# Tuning a nanobody against a DUF1311 protein

The nanobody covered a mostly helical surface of a DUF1311 domain-containing protein from Sphingomonas paeninsulae. A short loop lay along one side, a methionine-rich patch sat in the middle, and charged residues lined the rim.

Target: MIALLIMAAAATCADATTQLEMTMCAGNDAARADVNINRQWSVTYGVMKKRDGSDKTRGGGPGYAPTLLAAQRAWLQFRDKQCVVEGLEYSGGSMQPMIIASCRARMTDMRTKQLAKLVESK

Starting nanobody: QVQLVESGGGLVQAGGSLRLSCAASGSTSSTNTMGWYRQAPGKQRDFLAVIARSGKTSYADSVKGRFTISRDNAKNTAYLQMNSLKVEDTAVYYCAAFIYLPYMTLYWGQGTQVTVSS

Co-folded model of the target and the binder:
């Protein structure tokens, strides 16, 4: 149905020649990045909760998990506002949604790497 | 990182022709869609034509039949042949490249002035 047609069009992004196709390709990148960060978030946040449960050295203040959650919420706000800024160069034009989506994909993948590093073995 | 350098702009009489070139350099060995846009003073940047590495093209209705986009993949160069030029074609012409990996990324050239006199 429509979802299958959209996925087939996205698979041909190297041959995109219309603004609609290019914007859909950028949107697919952002959607992929969202899936990836949500998966990494579950892992990283879970590790942080386990650290809180086993860490008896902290005197009752916020632990790893609440601190990380606050950082993630601040990062989400930052990402969305930064990508609006990047889109403003194309305000009112058909490229604006494409630029915003590409920015979201890039910043989200960068954050996924940061989240992975927090639980990376040394 | 991609750099685009346009050439071929200049002054031409109405009804004349110009051929613009855009040479891409840097990390552009993969298939890219390249295109041409233009911007007249006080106006938004307008789409003219794009060409995928496969040779598939798309044109704005306003230039169909007058402008032809082509590319030489070995030289990483796109061309815009502009025939039957009109005074309203006067603008700065920009080359664009759309790189697909890891993200759809848009690169612009510096622009080349085309002036059509009556």
């Amino acid at each position: 149905m429509i979802a299958l047609l959209i996925m087939a069009a996205a698979a041909t992004c190297a041959d995109a020649t219309t603004q609609l196709e290019m914007t859909m390709c950028a949107g697919n990148d952002a959607a992929r990045a969202d899936v990836n960060i949500n998966r990494q978030w579950s892992v990283t946040y879970g590790v942080m909760k386990k650290r809180d449960g086993s860490d008896k050295t902290r005197g009752g203040g916020p632990g790893y998990a609440p601190t990380l959650l606050a950082a993630q919420r601040a990062w989400l706000q930052f990402r969305d506002k930064q990508c609006v800024v990047e889109g403003l160069e194309y305000s009112g034009g058909s490229m604006q949604p494409m630029i915003i989506a590409s920015c979201r994909a890039r910043m989200t993948d960068m954050r996924t790497k940061q989240l992975a590093k927090l639980v990376e073995s040394k | 990182q991609v750099q685009l350098v346009e050439s071929g702009g200049g002054l031409v009489q109405a009804g004349g022709s110009l051929r613009l070139s855009c040479a891409a350099s840097g990390s552009t060995s993969s298939t890219n869609t390249m295109g041409w846009y233009r911007q007249a003073p006080g106006k938004q940047r307008d789409f003219l034509a794009v060409i995928a590495r496969s040779g598939k093209t798309s044109y704005a209705d306003s230039v169909k039949g007058r402008f032809t986009i082509s590319r030489d993949n070995a030289k990483n160069t796109a061309y815009l042949q502009m025939n039957s030029l009109k005074v309203e074609d006067t603008a700065v012409y920009y080359c664009a490249a759309f790189i697909y990996l890891p993200y759809m990324t848009l690169y612009w050239g510096q622009g080349t002035q085309v002036t059509v006199s009556s």

Numbering ran sequentially along each chain, with no antibody scheme. All structures and verdicts here came from computation, and no affinity was measured. In each step, a script mutated the best design so far, the template, and the variant was compared with it.

In the starting model, CDR2 lay against the target's Asp15, Thr17 and Glu21. CDR3 residues Phe98, Met104 and Leu106 together covered the target's Met22, Met95 and Met98, while framework residues Tyr37 and Trp108 also leaned on its Met95.

## CDR1 and CDR3 near the target's Cys13

Step 1 combined T31A, K56N and Y100F and was predicted to diminish binding sharply. The variant could not be placed reliably, leaving only the old contacts to interpret. The nanobody's Thr31 had no steady partner, Lys56 formed a salt bridge with the target's Glu21, and Tyr100 rested on its Cys13. Losing a charge and two hydroxyls at once obscured the cause.

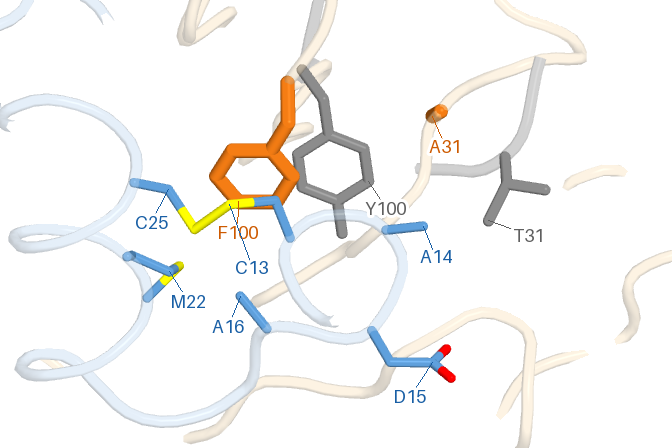
Y100F and T31A near the target's Cys13, Ala14 and Asp15, with old side chains in gray, new ones in orange and target residues in blue. Here and below, any dashes link polar atoms that lie close in one sampled model; the text goes by what most predictions agree on, which may be fewer bonds.

Step 2, with T31I, Y100E and M104I, was also predicted to diminish binding severely, and gave no trustworthy complex. The nanobody's Met104 had nestled against the target's Met22, Ala26 and Met98. Glu100 replaced an aromatic ring with a negative charge that may have suited the nearby target Asp29 poorly.

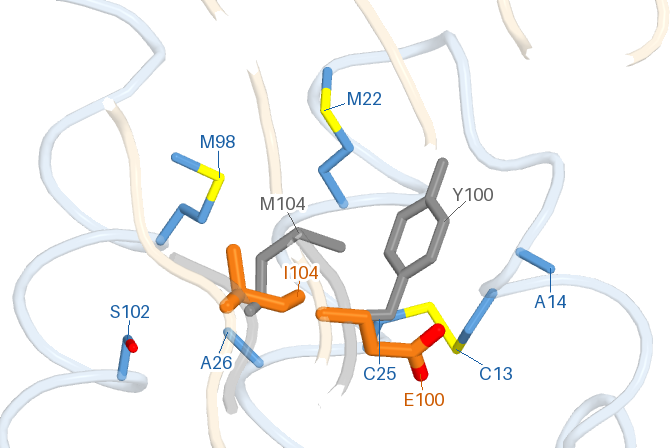
M104I and Y100E beside the target's Cys13, Met22, Ala26 and Met98.

In step 3, T33I, F98L and Y100F brought a large drop in predicted binding. The nanobody lost the Thr33 hydroxyl, where it had hydrogen bonded to the target's Ala16 backbone, and the Phe98 ring that spanned the methionine patch. With no reliable pose, the damage could not be assigned, and the starting design remained the template.

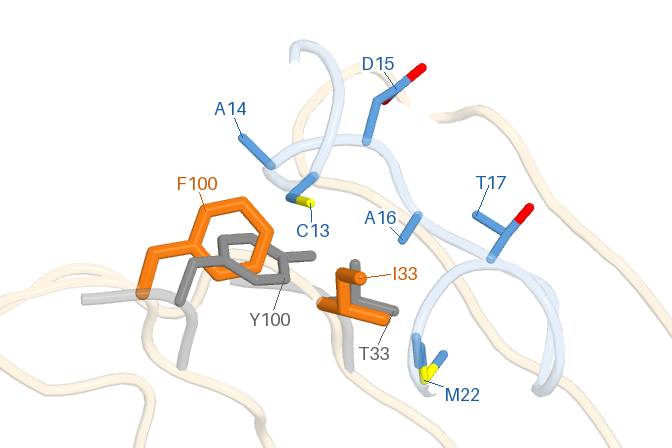
Y100F and T33I near the target's Cys13, Ala16 and Met22, with the variant laid onto the earlier design's pose.

## CDR2 and the tip of CDR3

Step 4 made a single CDR2 mutation, S58R, which was predicted to boost binding. Serine had only rested against the target's Thr17. Arginine hydrogen bonded to that residue's backbone and lay along both Thr17 and Thr18, so its reach and hydrogen-bond donors probably suited the exposed loop. The nanobody's Thr33 also picked up the target's Met22, while Lys56 gave up its salt bridge. This became the template.

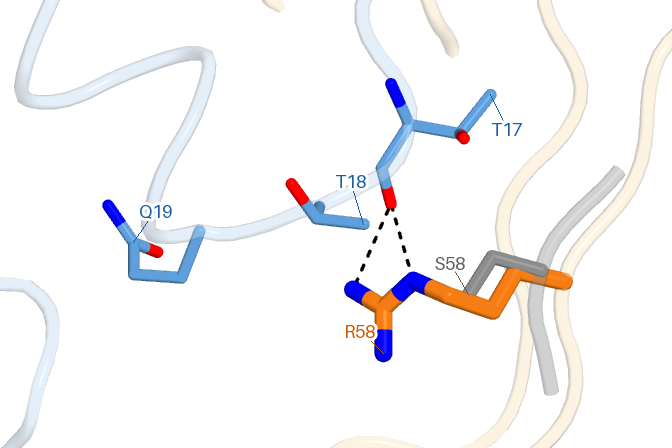
S58R beside the target's Thr17, Thr18 and Gln19.

Step 5 rewrote the CDR3 tip with Y100H, L101R and P102S, leaving predicted binding about the same. His100 hydrogen bonded to the target's Asp29, and the nanobody's new Ser102 used its backbone to bond to the target's Arg32. Position 101 found no steady partner either way. The gains may have been offset by Tyr103 losing the target's Ala105 and Asp109. The template stayed.

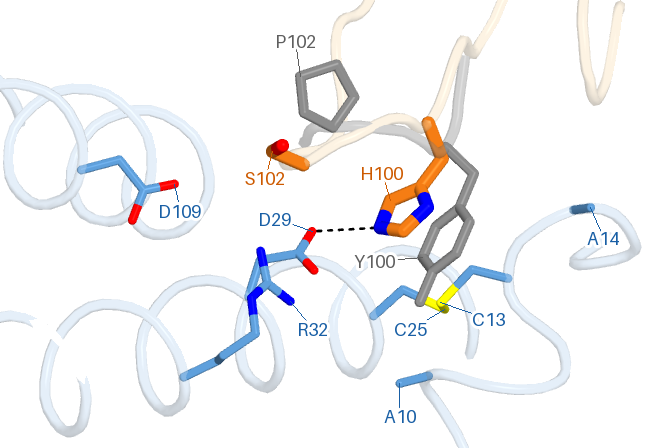
Y100H and P102S near the target's Cys13, Asp29 and Arg32.

A52R, R53K and F98L, in step 6, were predicted to diminish binding greatly. In CDR2, Arg52 reached the target's Gln19 and Lys53 its Ala14 backbone, but Ser54 lost its hydrogen bond to the target's Asp15. In CDR3, Leu98 touched only the target's Met98, whereas phenylalanine had also covered Met22 and Met95. Both a disturbed CDR2 and thinner hydrophobic packing were plausible causes.

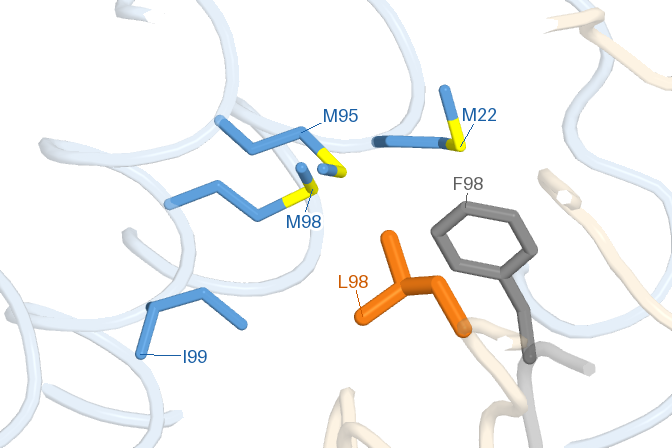
F98L against the target's Met22, Met95 and Met98.

Step 7 tried S54R, K56S and Y100W, and predicted binding diminished. Arg54 made a salt bridge with the target's Asp15, but the short Ser56 only grazed its Thr17. Trp100 spread across the target's Cys13, Met22 and Cys25, while the nanobody's Met104 lost Met22 and its Leu106 lost Met98. The bulky indole may have crowded its neighbors.

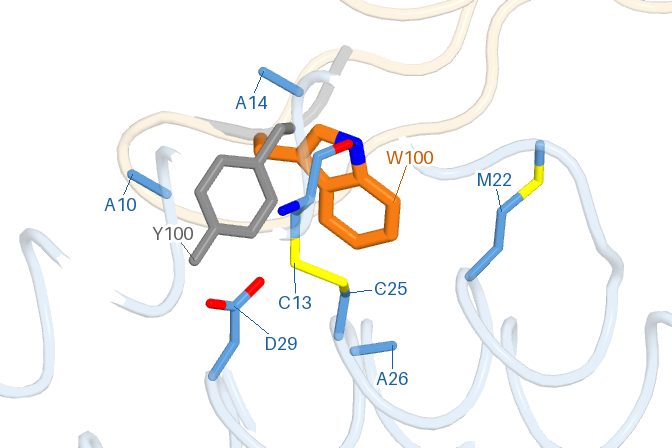
Y100W among the target's Cys13, Met22 and Cys25.

For step 8, T33V, S54R and M104S were predicted to diminish binding drastically, and no dependable pose emerged. The nanobody's Thr33 and Ser54 had supplied hydrogen bonds to the target's Ala16 and Asp15. Serine at 104 was probably too small and polar to replace methionine against the target's Met22, Ala26 and Met98, though it was not tested alone.

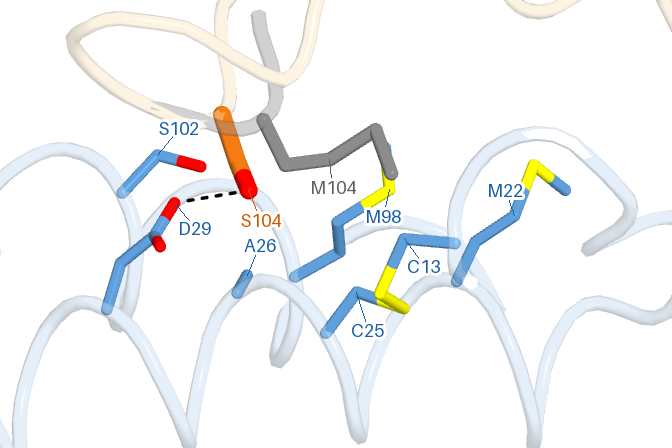
M104S facing the target's Met22, Ala26 and Met98.

Step 9 put Y100H and P102S together with M104I, a set predicted to boost binding. His100 again bonded to the target's Asp29, and the nanobody's Ser102 backbone to its Arg32. Ile104 packed against the target's Met22, Cys25 and Met98, although the backbone hydrogen bonds at 104 disappeared, as did Tyr103's hold on the target's Asp109. Compared with step 5, this variant both kept Leu101 and added Ile104, so either could have mattered. All three mutations entered the template.

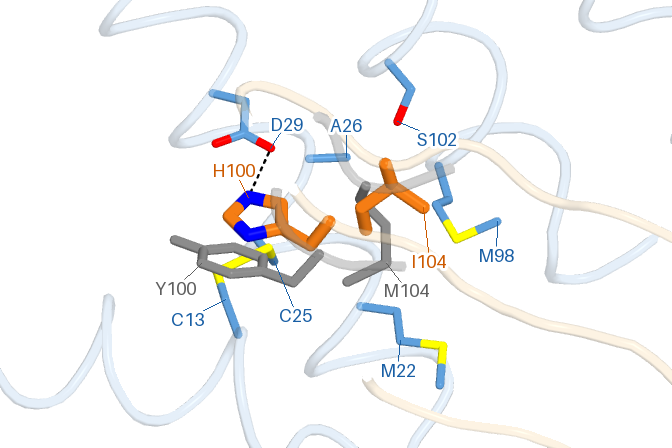
M104I and Y100H near the target's Met22, Cys25, Asp29 and Met98.

## The rim around the target's Ala14 and Asp15

T31I alone, in step 10, made no real difference to predicted binding. Neither threonine nor isoleucine held a steady contact with the target, so the extra hydrophobic surface had nothing to cover. This suggested that T31I had not driven the result of step 2. It was not kept.

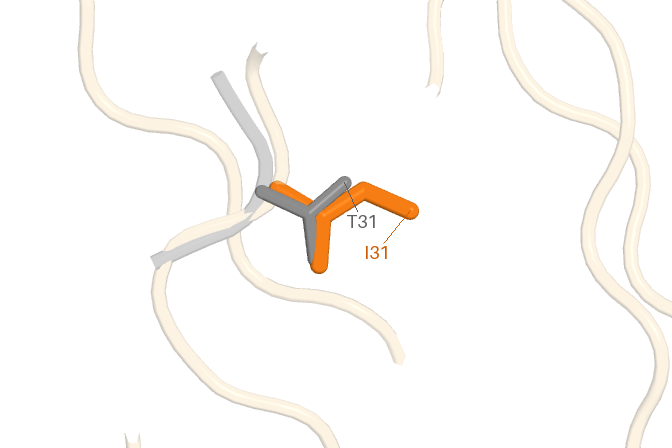
T31I, with no target residue close enough to be drawn.

Predicted binding also held level with N32T in step 11. Threonine sat against the target's Ala14 just as asparagine had, suggesting that this contact did not need the amide. The nanobody's Thr33 and Ile104 both lost touch with the target's Met22, at no evident cost. The template kept Asn32.

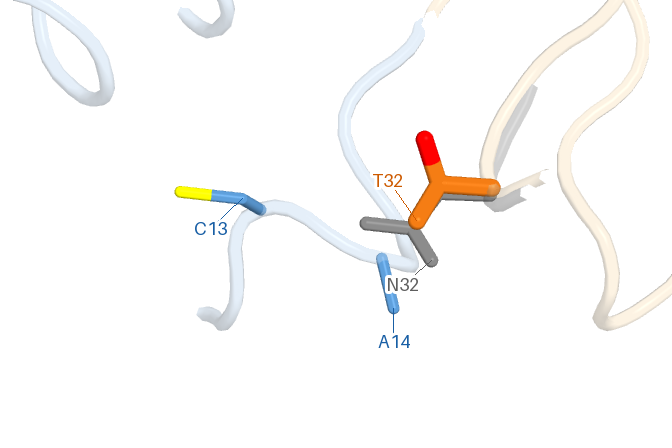
N32T next to the target's Cys13 and Ala14.

Step 12 tested S54N, which was predicted to leave binding essentially unchanged. Serine already hydrogen bonded to the target's Asp15. Asparagine did too, adding a backbone bond and some packing, but extra contacts at an exposed rim may earn little because water competes for the same groups. Ser54 stayed.

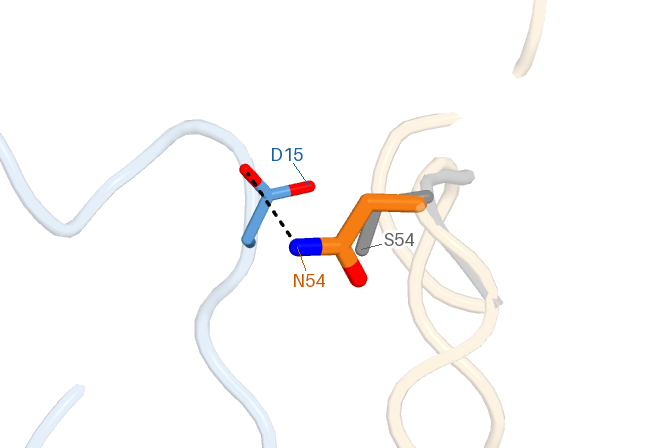
S54N beside the target's Asp15.

The step 13 mutations, N32I, K56H and L106I, were predicted to diminish binding. Ile32 reached the target's Cys13 and Met22 as well as Ala14, and His56 kept the contact with its Thr17. Ile106 traded the target's Tyr90 and Met95 for Met98, while retaining its Ile99. The altered packing or the loss of lysine's charge near an acidic rim could have contributed, but the contacts did not settle it.

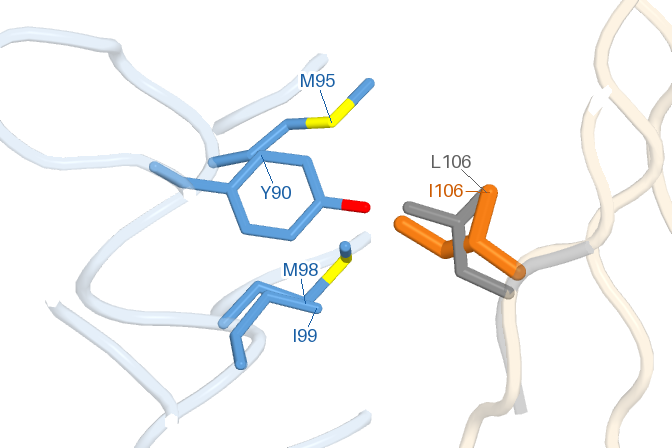
L106I among the target's Tyr90, Met95, Met98 and Ile99.

Step 14 introduced S30G, T33I and I99V, and the prediction was a boost in binding. The nanobody's positions 30 and 99 had no steady target contact before or after. Ile33 gave up the hydrogen bond to the target's Ala16 and only brushed residues 14 to 17 and Met22, while Lys56 gained a bond to the target's Asp15 backbone. These contacts explained little, and the loops may simply have settled differently. All three mutations joined the template, showing that the Thr33 hydroxyl was dispensable here.

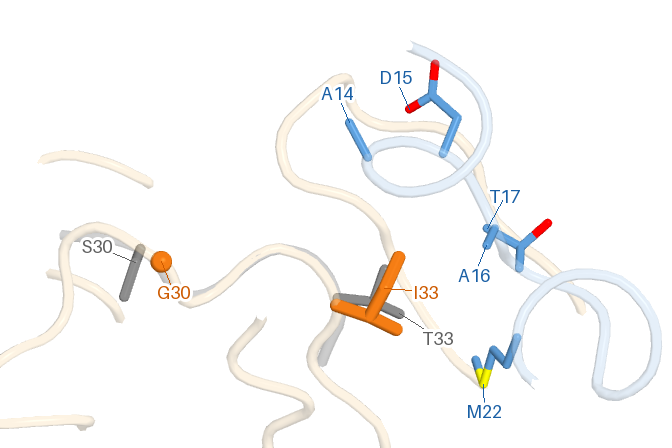
T33I and S30G near the target's Ala14, Ala16, Thr17 and Met22.

## The methionine patch and the Thr17 loop

With S54G, R58K and F98H, step 15 was predicted to diminish binding steeply. Gly54 could not keep the hydrogen bond to the target's Asp15. Lys58 preserved the positive charge, yet lost the target's Thr18 and the bond to its Thr17 backbone. His98, smaller and more polar than phenylalanine, no longer covered the target's Met95. Each mutation removed something, so none could be singled out.

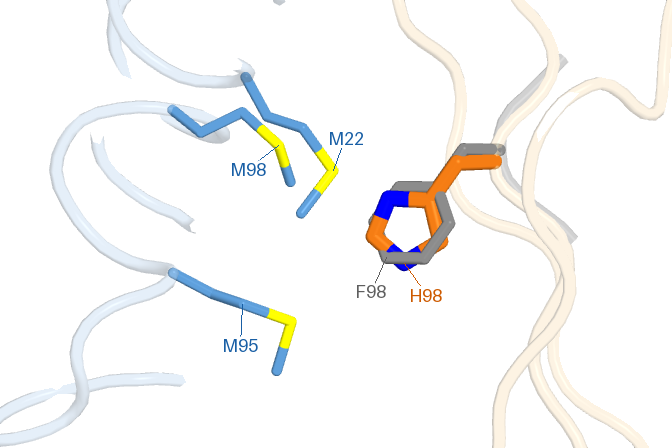
F98H against the target's Met22, Met95 and Met98.

L106V, the only mutation in step 16, had little effect on predicted binding and was not adopted. The shorter valine kept the target's Ile99 but let go of its Tyr90 and Met95, while the nanobody's Ile104 gained a backbone bond to the target's Ser102. Leucine's longer reach therefore seemed optional, which also weakened the case against Ile106 in step 13.

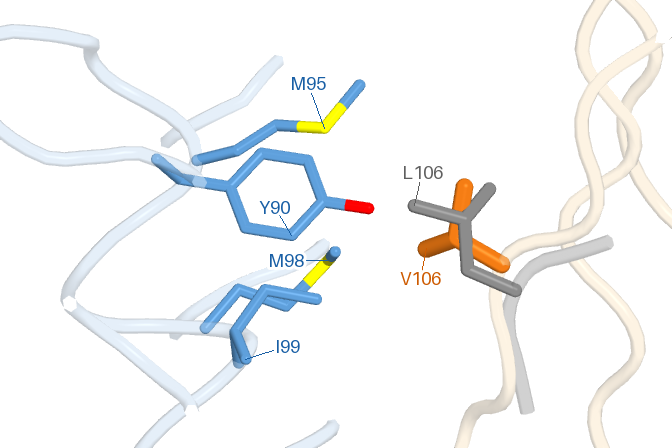
L106V near the target's Tyr90, Met95 and Ile99.

Step 17 combined I33M, Y103E and I104M, which were predicted to diminish binding heavily and yielded no credible pose. The nanobody's Tyr103 had lain against the target's Ala105 and Arg106. Glutamate removed that ring and put a negative charge near the target's Asp109. This seemed a likelier problem than Met104, which earlier templates had accommodated, although Met33 could not be excluded.

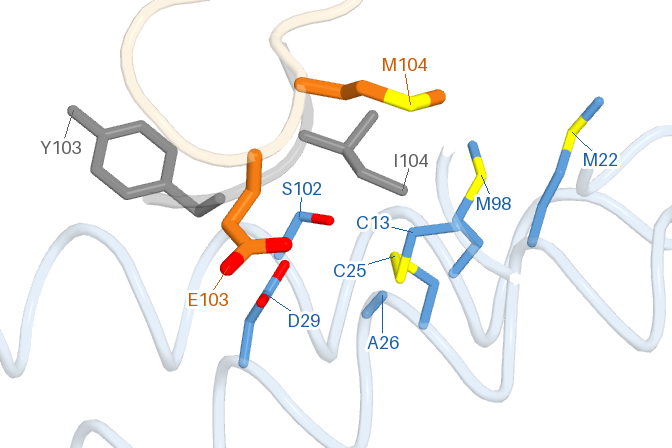
I104M and Y103E, with the target's Met22, Cys25 and Met98 drawn and the variant laid onto the earlier design's pose.

A large fall in predicted binding followed A52R, R58T and I104V in step 18. Val104 still packed against the target's Cys25, Ala26 and Met98 and added Met22, so suspicion fell on CDR2. Arg52 formed a salt bridge with the target's Asp15, but Ser54 and Lys56 lost their hydrogen bonds to it, and Thr58 scarcely reached the target's Thr17. As in step 6, arginine may have been too large for position 52.

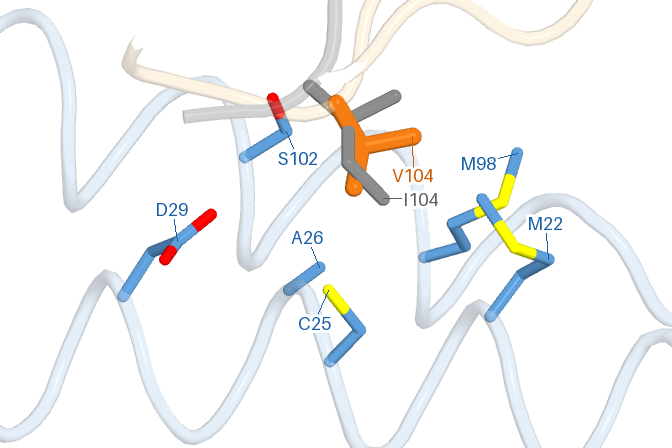
I104V among the target's Met22, Cys25, Ala26 and Met98.

In step 19, V50A, S54N and R58Y were predicted to diminish binding markedly, and the nanobody shifted on the target. Ala50 touched the target's Leu20 instead of Thr17, Tyr58 lay on its Thr18 and Glu21 without arginine's hydrogen bond, and Asn54 had no steady partner. Since S54N alone had been neutral, losing the grip on Thr17 from positions 50 and 58 was the likelier cause.

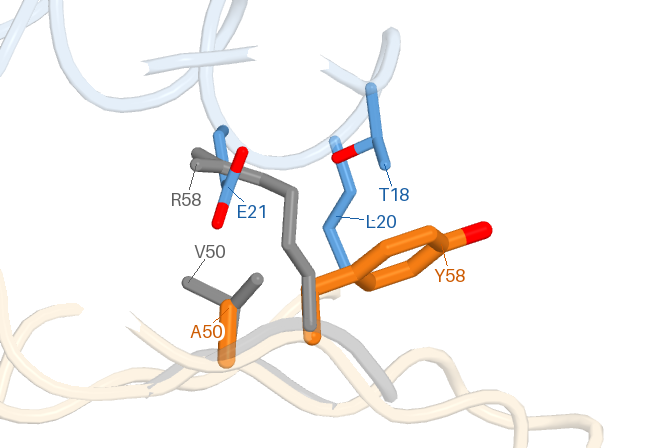
R58Y and V50A near the target's Thr18, Leu20 and Glu21, with the old binder laid onto the new pose.

## What the target wanted

The best design came from step 14 and carried S30G, T33I, S58R, I99V, Y100H, P102S and M104I. Its interface was modelled with confidence, and it was predicted to bind far better than the start.

Final nanobody: QVQLVESGGGLVQAGGSLRLSCAASGSTSGTNIMGWYRQAPGKQRDFLAVIARSGKTRYADSVKGRFTISRDNAKNTAYLQMNSLKVEDTAVYYCAAFVHLSYITLYWGQGTQVTVSS

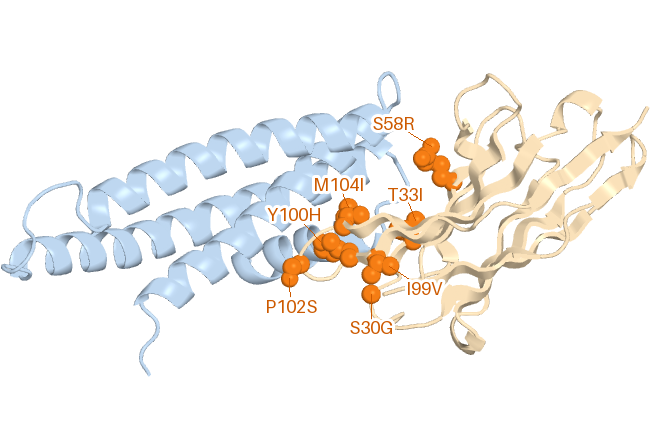
The final complex, with the target in pale blue, the nanobody in pale orange and side chains that differ from the start as orange spheres.

The predictions favored a hydrophobic center. The nanobody's Phe98 spanned the target's methionines, with isoleucine or methionine at 104 and leucine or valine at 106 beside it. Tyr37 and Trp108 supported this patch but were never varied.

Around that center, the models favored well-placed hydrogen bonds. Arg58 on the target's Thr17 backbone was the only gain traced to a single mutation. Serine or asparagine at 54 served the target's Asp15, helped by Lys56. His100 and the nanobody's Ser102 engaged the target's Asp29 and Arg32, though they brought a gain only in the variant with Leu101 and Ile104. Positions 31 and 32 offered no gain from the single mutations tried.

Judging from combined mutations, the predictions argued against a smaller or more polar residue at 98, serine at 104, glutamate at 100 or 103, arginine at 52, and replacing Lys56 or Arg58. New salt bridges to the target's Asp15 did not rescue variants that gave up existing contacts.